The starting design was a nanobody of 122 residues, modelled against an AAA domain-containing protein from a candidate division Zixibacteria bacterium. The target sequence may represent just one domain of that protein. All structures and effects described here were predicted, and none rests on a binding measurement.

Target sequence: MQIIALINQKGGVGKTTCAINIGAGLNGLGKRVLLIDLDPQAHLTYSLGIPAHELNNTVYELLKGTVTLKEIIIERNGLSLVPSSLNLSGAE

Starting nanobody sequence: QVQLVESGGGVVQAGGSLRLSCAASGSTDNILLMAWYRQAPGNVRRLVAAIIVGDGEINYEDSVRGRFTISRDNAENTVSLQMNSLKPEDTAIYYCNVIWDDPEDNDFGDSWGQGTQVTVSS

Modelled complex:
């Protein structure tokens, strides 16, 4: 199985929609997709139906060095997501 | 498991250049991406540049675009960051990061270097 990584750093609705559609298309071609949400507004995370504000651990904790990637990945609709956090806004 | 060895940090005057290098070893056949992050005092690590293994797509943080270049040497599993036109604002600890696939557990792993200090003086 081939695995593709996609990074979302900042995005309005258009960029987030493109990342989700590209990820879903690649998944439909038999590829496993890892989406990494580094957006301080968590647009990709919310667009996948994941309430970022309710998560205990996100990419914020990963970037603090207090958790591993394995501890925070969420599976949704055949896509693997590293979720973002509004706490990243304080780090900018 | 992937182990990382960073090199190339140091002290340089504003306008100068440095080249960081990070060599990956261990289970390197399943590396998905290689990246550089940096950490200013009192803050979390922030993405500087990343390269996706496979299609070679590159992502830069906006403030370094045009000044920094990430590159990967496939034969040696080495990622480098060429940093030109350095500014005092680039002063930070720079960390190498690798994300890799664990096919036995259907899971992903991450590895981080120890960090290398870059100091840009005026």
């Amino acid at each position: 199985m081939q695995i593709i990584a996609l990074i979302n750093q900042k995005g309005g609705v258009g960029k987030t929609t493109c990342a989700i559609n590209i990820g879903a298309g690649l998944n439909g071609l038999g590829k496993r997709v890892l989406l990494i949400d580094l957006d301080p507004q968590a647009h990709l995370t919310y667009s996948l139906g994941i309430p970022a504000h309710e998560l205990n651990n996100t990419v914020y904790e990963l970037l603090k060095g207090t958790v591993t990637l394995k501890e925070i990945i969420i599976e949704r609709n055949g896509l693997s997501l590293v979720p973002s956090s509004l706490n990243l806004s304080g780090a900018e | 498991q992937v182990q990382l060895v960073e090199s190339g940090g140091g002290v340089v005057q504003a306008g100068g250049s440095l080249r960081l290098s990070c060599a990956a070893s261990g289970s390197t056949d399943n590396i998905l991406l290689m990246a550089w992050y940096r950490q200013a005092p009192g803050n979390v690590r922030r993405l500087v540049a990343a390269i996706i293994v496979g299609d070679g797509e590159i992502n830069y943080e906006d403030s370094v675009r045009g000044r920094f270049t990430i590159s990967r040497d496939n034969a040696e599993n080495t990622v480098s960051l060429q940093m030109n036109s350095l500014k005092p604002e680039d002063t930070a600890i720079y960390y190498c990061n690798v994300i890799w696939d664990d096919p036995e557990d259907n899971d992903f792993g991450d590895s981080w270097g120890q960090g290398t200090q870059v100091t840009v003086s005026s």

Residues are numbered sequentially along each chain, rather than by an antibody scheme. The nanobody met a largely hydrophobic surface of strands and helices with both its loops and its framework. From CDR1 and CDR2, Leu32, Leu33 and Ile52 covered the target's strand residues Ile3, Ala5 and Ile7. From CDR3, Ile99 and Asp110 lay against the target's Leu69, Asp101 and Phe108 reached its Ile3, and Asp107 formed a salt bridge with its Lys70.

The framework's Tyr37, Val44, Arg45 and Trp112 gathered around the target's helical Leu63, while its Leu47 touched the target's Gln9 and Leu38. Each variant was made from the best design so far, called the reference, and compared with it.

Leu32→Ile, in CDR1, made the nanobody more likely to bind, by the model. Both the leucine and the isoleucine rested against the target's Ile3, and a backbone hydrogen bond appeared elsewhere, between the binder's Tyr60 and the target's Gln9. Isoleucine is just as hydrophobic but branches closer to the backbone, which may have steadied the loop or improved the fit. The contacts do not settle the cause. This variant became the reference.

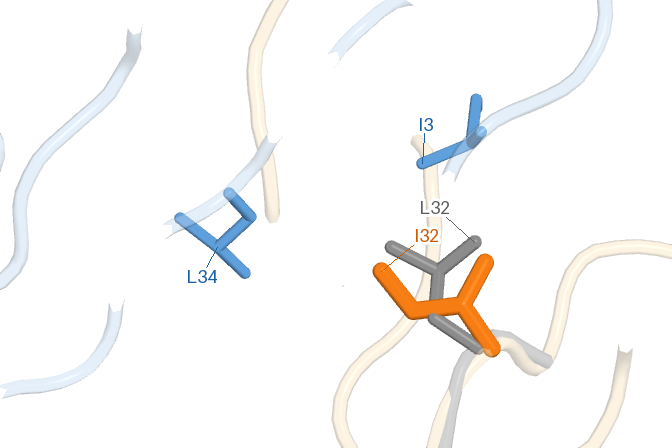
Leu32→Ile beside the target's Ile3 and Leu34, with the old side chain in gray, the new one in orange and the target's residues in blue. Each close-up shows one of several predicted models, with close polar atoms joined by dashes; some don't hold up in repeat predictions, and the text doesn't count them.

With Ile99→Gly, in CDR3, predicted binding became far less likely. The isoleucine had pressed against the target's Leu69, whereas the glycine variant could not be placed on the target with confidence. Glycine has no side chain to fill that space and also loosens the backbone, so the mutation probably cost both a hydrophobic contact and some support for the loop. Ile99 was kept.

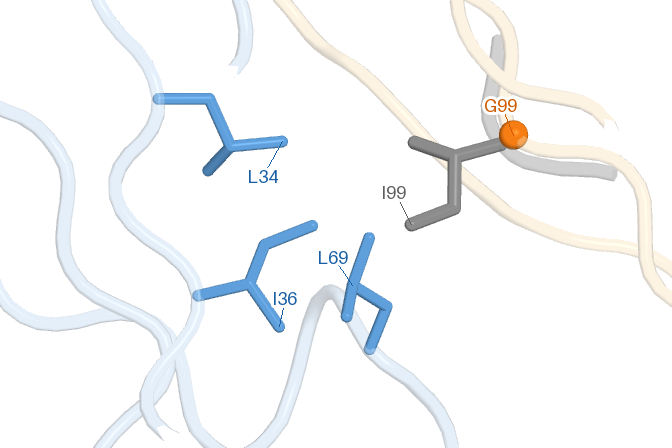
Ile99→Gly, laid onto the earlier design's pose, with the target's Leu34, Ile36 and Leu69.

Phe108→Met, further along CDR3, left the design much less likely to bind in the model. The phenylalanine ring had nestled among the target's Ile3, Arg32, Leu34, Ile73 and Ser80, and with methionine no reliable binding arrangement emerged. Methionine is hydrophobic too, but it is slim and flexible. The result suggests that this site needed the breadth and rigidity of a ring as well as a nonpolar surface.

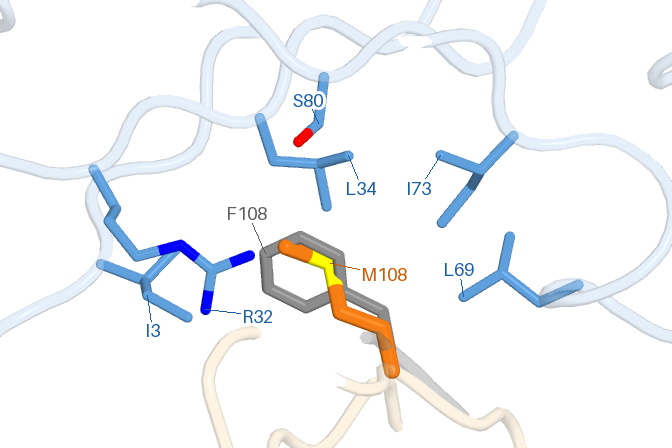
Phe108→Met among the target's Ile3, Arg32, Leu34, Leu69, Ile73 and Ser80.

The model rated Asp107→Glu, also in CDR3, about as likely to bind as the reference. The aspartate had lain against the target's Lys70, while the longer glutamate only grazed Lys70 and Arg32. Elsewhere, the binder's Ile52 lost contact with the target's Ile7. Extending a negative charge toward basic residues brought no evident benefit, and the mutation was not adopted.

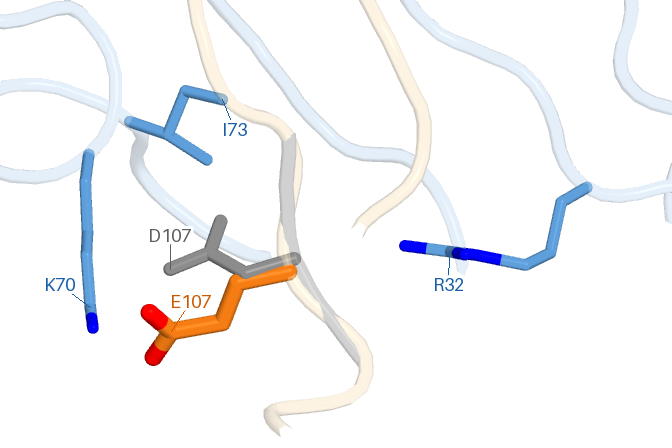
Asp107→Glu near the target's Arg32, Lys70 and Ile73.

Asp107→Ser raised the predicted likelihood of binding. In place of the aspartate's contact with the target's Lys70, the serine made only glancing contact with Arg32, Lys70 and Ile73, so added contact does not explain the gain. Although the starting design had a salt bridge here, exposed charge pairs often contribute little because water competes for both partners. A neutral residue may have been easier to accommodate at this edge of the interface. The new reference carried Ile32 and Ser107.

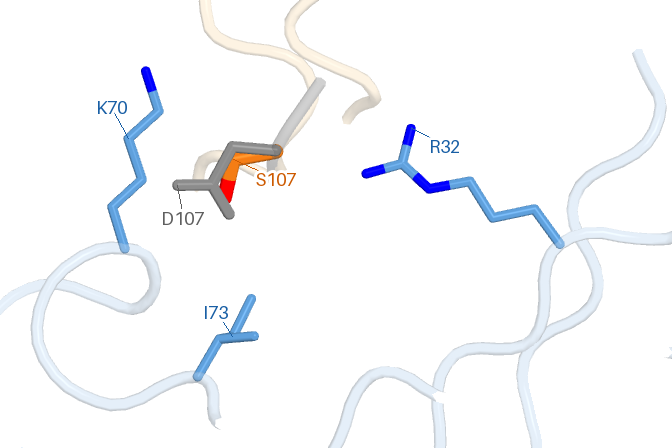
Asp107→Ser near the target's Arg32, Lys70 and Ile73.

Ile99→Gly was then tested on this updated reference, and the model judged it far less likely to bind. Once more, removing the side chain that met the target's Leu69 left the complex without a dependable pose. Serine at position 107 had evidently not relieved the need for that side chain, and the isoleucine stayed.

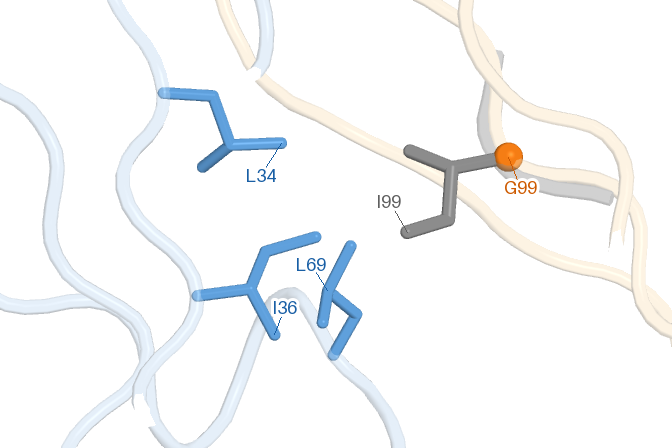
Ile99→Gly in the Ser107 background, superimposed on the earlier design's pose, with the target's Leu34, Ile36 and Leu69.

Asp29→Thr, in CDR1, left the modelled chance of binding essentially unchanged. Neither residue held a consistent contact with the target, although the binder's Ser107 gained a backbone hydrogen bond to the target's Arg32. Removing a charge so far from the contact surface apparently mattered little, and the extra bond brought no overall advantage. The reference kept Asp29.

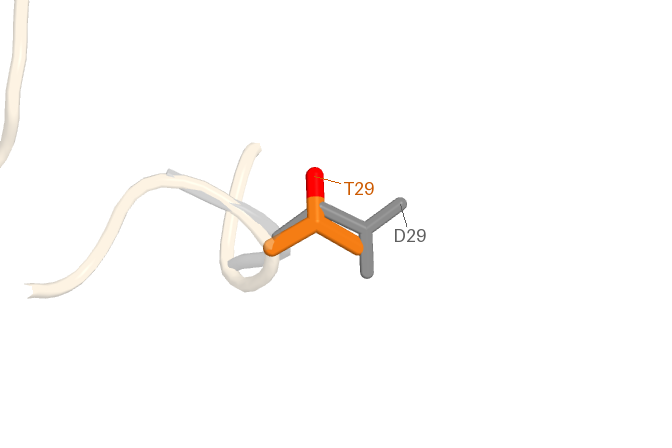
Asp29→Thr, with no target residue close enough to be drawn.

For Asp110→Tyr, in CDR3, the predicted likelihood of binding fell sharply. The aspartate had touched the target's Thr68 and Leu69 and formed a hydrogen bond to the backbone of Leu69. With tyrosine, the model found no convincing placement for the nanobody. A compact carboxylate is well suited to accepting a hydrogen bond from a backbone amide, and a long aromatic side chain probably could not reproduce that geometry. The variant was dropped.

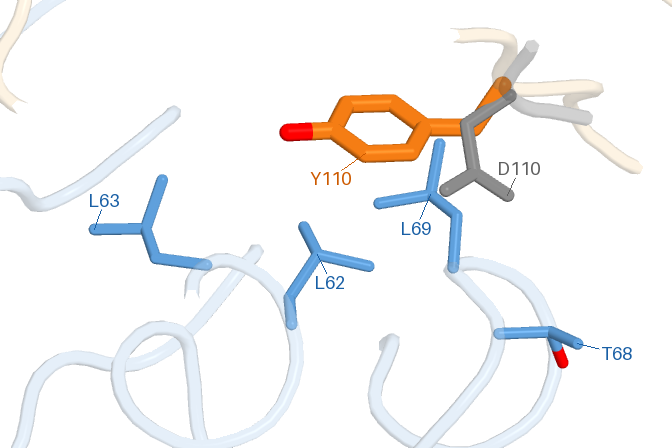
Asp110→Tyr beside the target's Leu62, Leu63, Thr68 and Leu69.

Asn30→Val, in CDR1, made binding neither more nor less likely to any clear degree, by the model. The asparagine had no lasting contact with the target, and the valine acquired none. A hydrophobic side chain has little to offer an interface unless it reaches a surface to bury itself against. Asn30 remained in place.

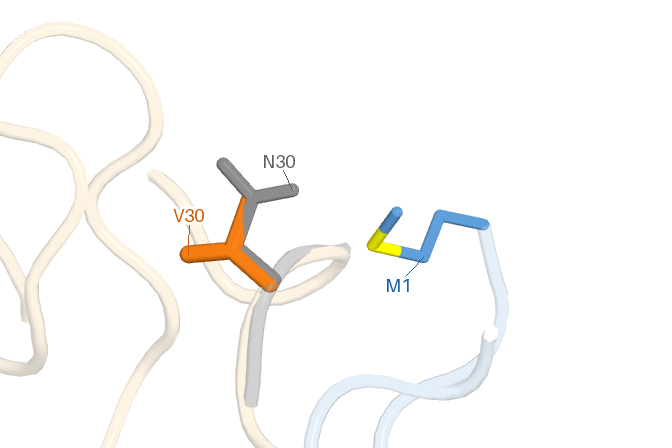
Asn30→Val, with the target's Met1 nearby.

The Phe108→Gly variant was much less likely to bind, according to the model. It lacked the ring that had sat among the target's Ile3, Arg32, Leu34, Ile73 and Ser80, and its position on the target became uncertain. Together with the methionine result, this pointed to Phe108 as an anchor whose space neither a flexible chain nor bare backbone could fill. The phenylalanine was retained.

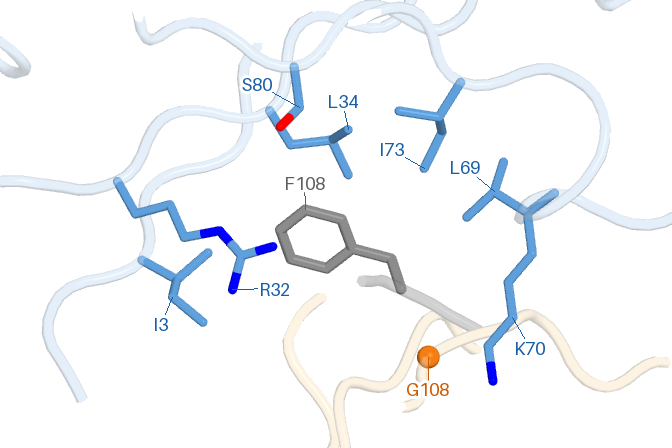
Phe108→Gly, laid onto the earlier design's pose, with the target's Ile3, Arg32, Leu34, Leu69, Lys70, Ile73 and Ser80.

Leu33→Glu, in CDR1, greatly reduced the computed likelihood of binding. The leucine had leaned on the target's Ile7, and the glutamate variant yielded no trustworthy pose. This part of the target, with Ala5 and Ile36 close by, is nonpolar. A carboxylate buried there would probably have to give up its surrounding water without gaining a charged partner. Leu33 was kept.

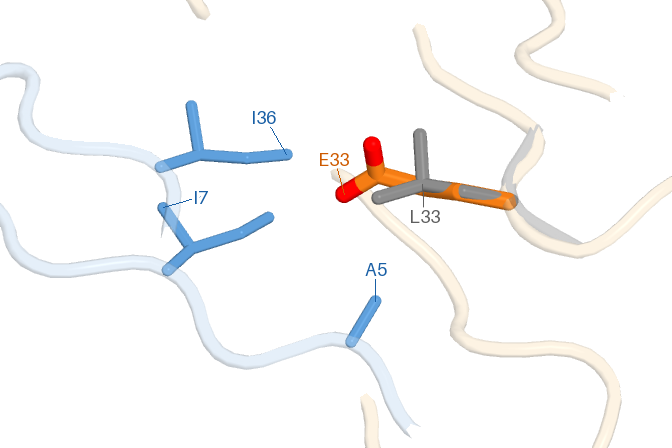
Leu33→Glu, superimposed on the earlier design's pose, with the target's Ala5, Ile7 and Ile36.

Gly109→Phe, in CDR3, came out roughly level with the reference in its predicted chance of binding. The glycine had only brushed the target's Leu69 and Lys70, whereas the phenylalanine settled against Lys70. Meanwhile, the binder's Asp102 lost the contact and salt bridge it had made with that lysine in the reference. One interaction may simply have replaced another, and the mutation was not carried forward.

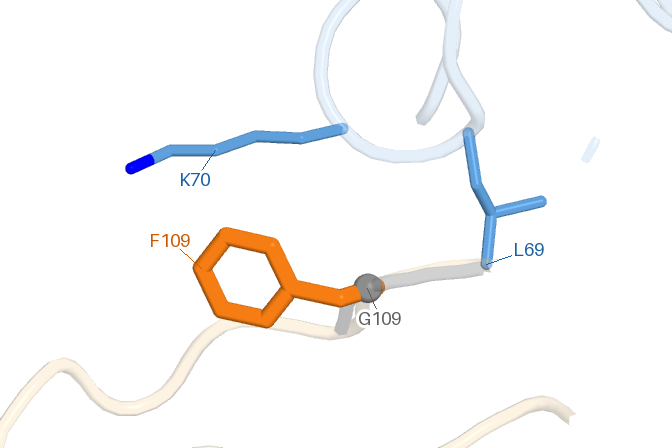
Gly109→Phe next to the target's Leu69 and Lys70.

With Asp110→Phe, the model considered binding far less likely. The ring touched the target's Leu62 and Leu69, but the aspartate's contact with Thr68 and its hydrogen bond to the Leu69 backbone were gone. The binder's Ser107 gained contact with the target's Lys70. In the framework, however, Val44 and Arg45 lost their contacts with the target's Leu63, including the backbone-to-backbone hydrogen bond made by Arg45.

Both aromatic replacements had thus fared badly at this position. Their bulk may have pushed the neighbouring framework off the target, at a cost that new hydrophobic contact could not repay. Asp110 stayed.

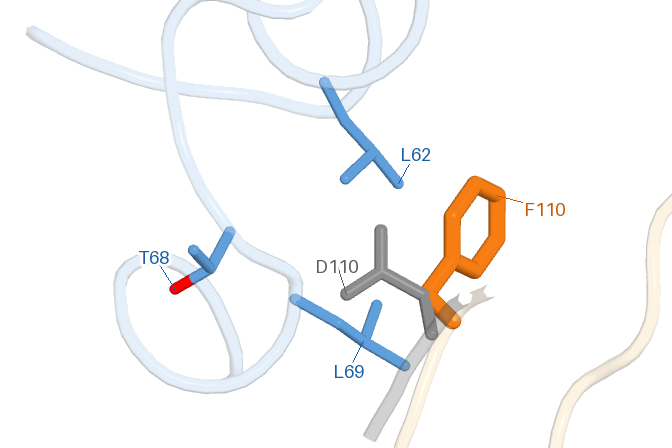
Asp110→Phe beside the target's Leu62, Thr68 and Leu69.

Asp101→Trp, in CDR3, gave a design that was more likely to bind, by the model. In the reference, the aspartate had touched the target's Ile3 and formed a salt bridge with its Arg32, and the tryptophan lay against both residues. Elsewhere, the binder's Ser107 gained contact with the target's Lys70, while Asp102 lost its contact and salt bridge there.

A broad indole ring can cover an aliphatic side chain and also lie along an arginine. That plausibly suited this mixed surface better than a small charged group did. Trp101 joined Ile32 and Ser107 in the reference.

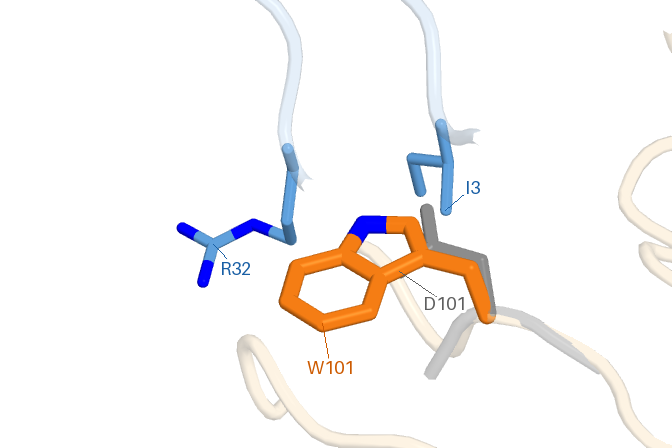
Asp101→Trp against the target's Ile3 and Arg32.

Ser107→Tyr made no appreciable difference to how likely the model thought binding was. Both serine and tyrosine contacted the target's Lys70, and the larger ring found no further partner. Since a small and a large neutral residue did about equally well, the earlier gain here probably owed more to losing the negative charge than to reducing size. Ser107 was retained.

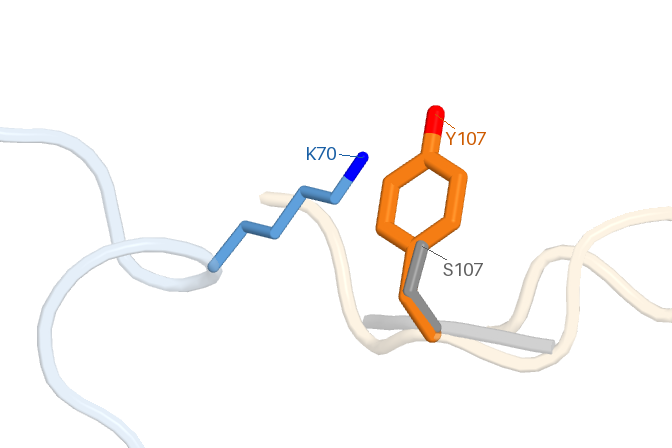
Ser107→Tyr beside the target's Lys70.

After Gly109→Lys, the predicted likelihood of binding stayed about the same. The glycine had skimmed the target's Leu69, and the lysine made only faint contact with Leu69 and Lys70. A backbone hydrogen bond from the binder's Tyr60 to the target's Gln9 also showed up in this comparison. Having tolerated both a ring and a positive charge, position 109 seemed to leave its side chain fairly free. The reference was unchanged.

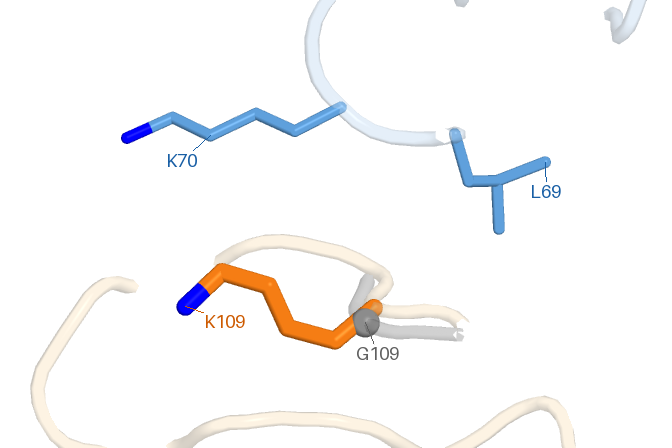
Gly109→Lys next to the target's Leu69 and Lys70.

The best design overall combined Leu32→Ile, Asp107→Ser and Asp101→Trp. By the model, it was far more likely to bind than the starting nanobody, and its interface was predicted with confidence.

Final nanobody sequence: QVQLVESGGGVVQAGGSLRLSCAASGSTDNIILMAWYRQAPGNVRRLVAAIIVGDGEINYEDSVRGRFTISRDNAENTVSLQMNSLKPEDTAIYYCNVIWWDPEDNSFGDSWGQGTQVTVSS

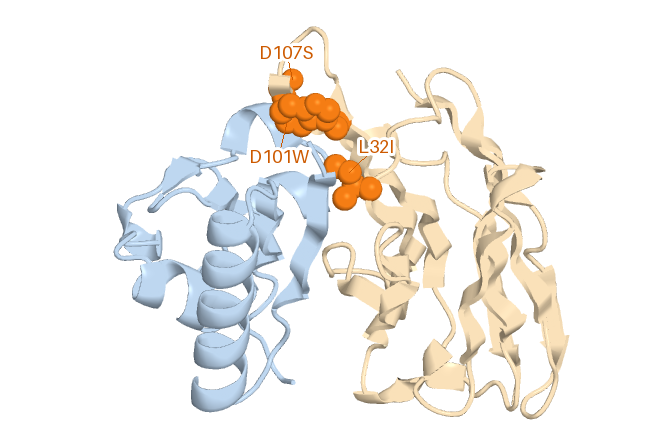
The whole final complex, with the target in pale blue, the binder in pale orange and the side chains that differ from the start as orange spheres.

Against this target, the predictions favor a hydrophobic interface centred on CDR3. They favor phenylalanine at binder position 108, set among the target's Ile3, Arg32, Leu34 and Ile73, and a substantial aliphatic side chain such as isoleucine at 99, against Leu34 and Leu69. The target's Ile3 is well served by isoleucine at binder position 32 and by tryptophan at 101, which also covers Arg32. The polar residue to preserve is the binder's Asp110, with its hydrogen bond to the target's Leu69 backbone. The framework contacts around the target's Leu63 also appear worth protecting, though they were never mutated directly.

The predictions argue against glycine at binder positions 99 and 108, methionine at 108 and aromatic bulk at 110. They also argue against an acidic residue at 33, even though Leu33 was not among the final design's main contacts. Position 107 did better with a neutral side chain than an acidic one, while the substitutions tried at 29, 30 and 109 offered little. Overall, the model favors close nonpolar fit and a well-placed backbone hydrogen bond over salt bridges to the target's Arg32 and Lys70.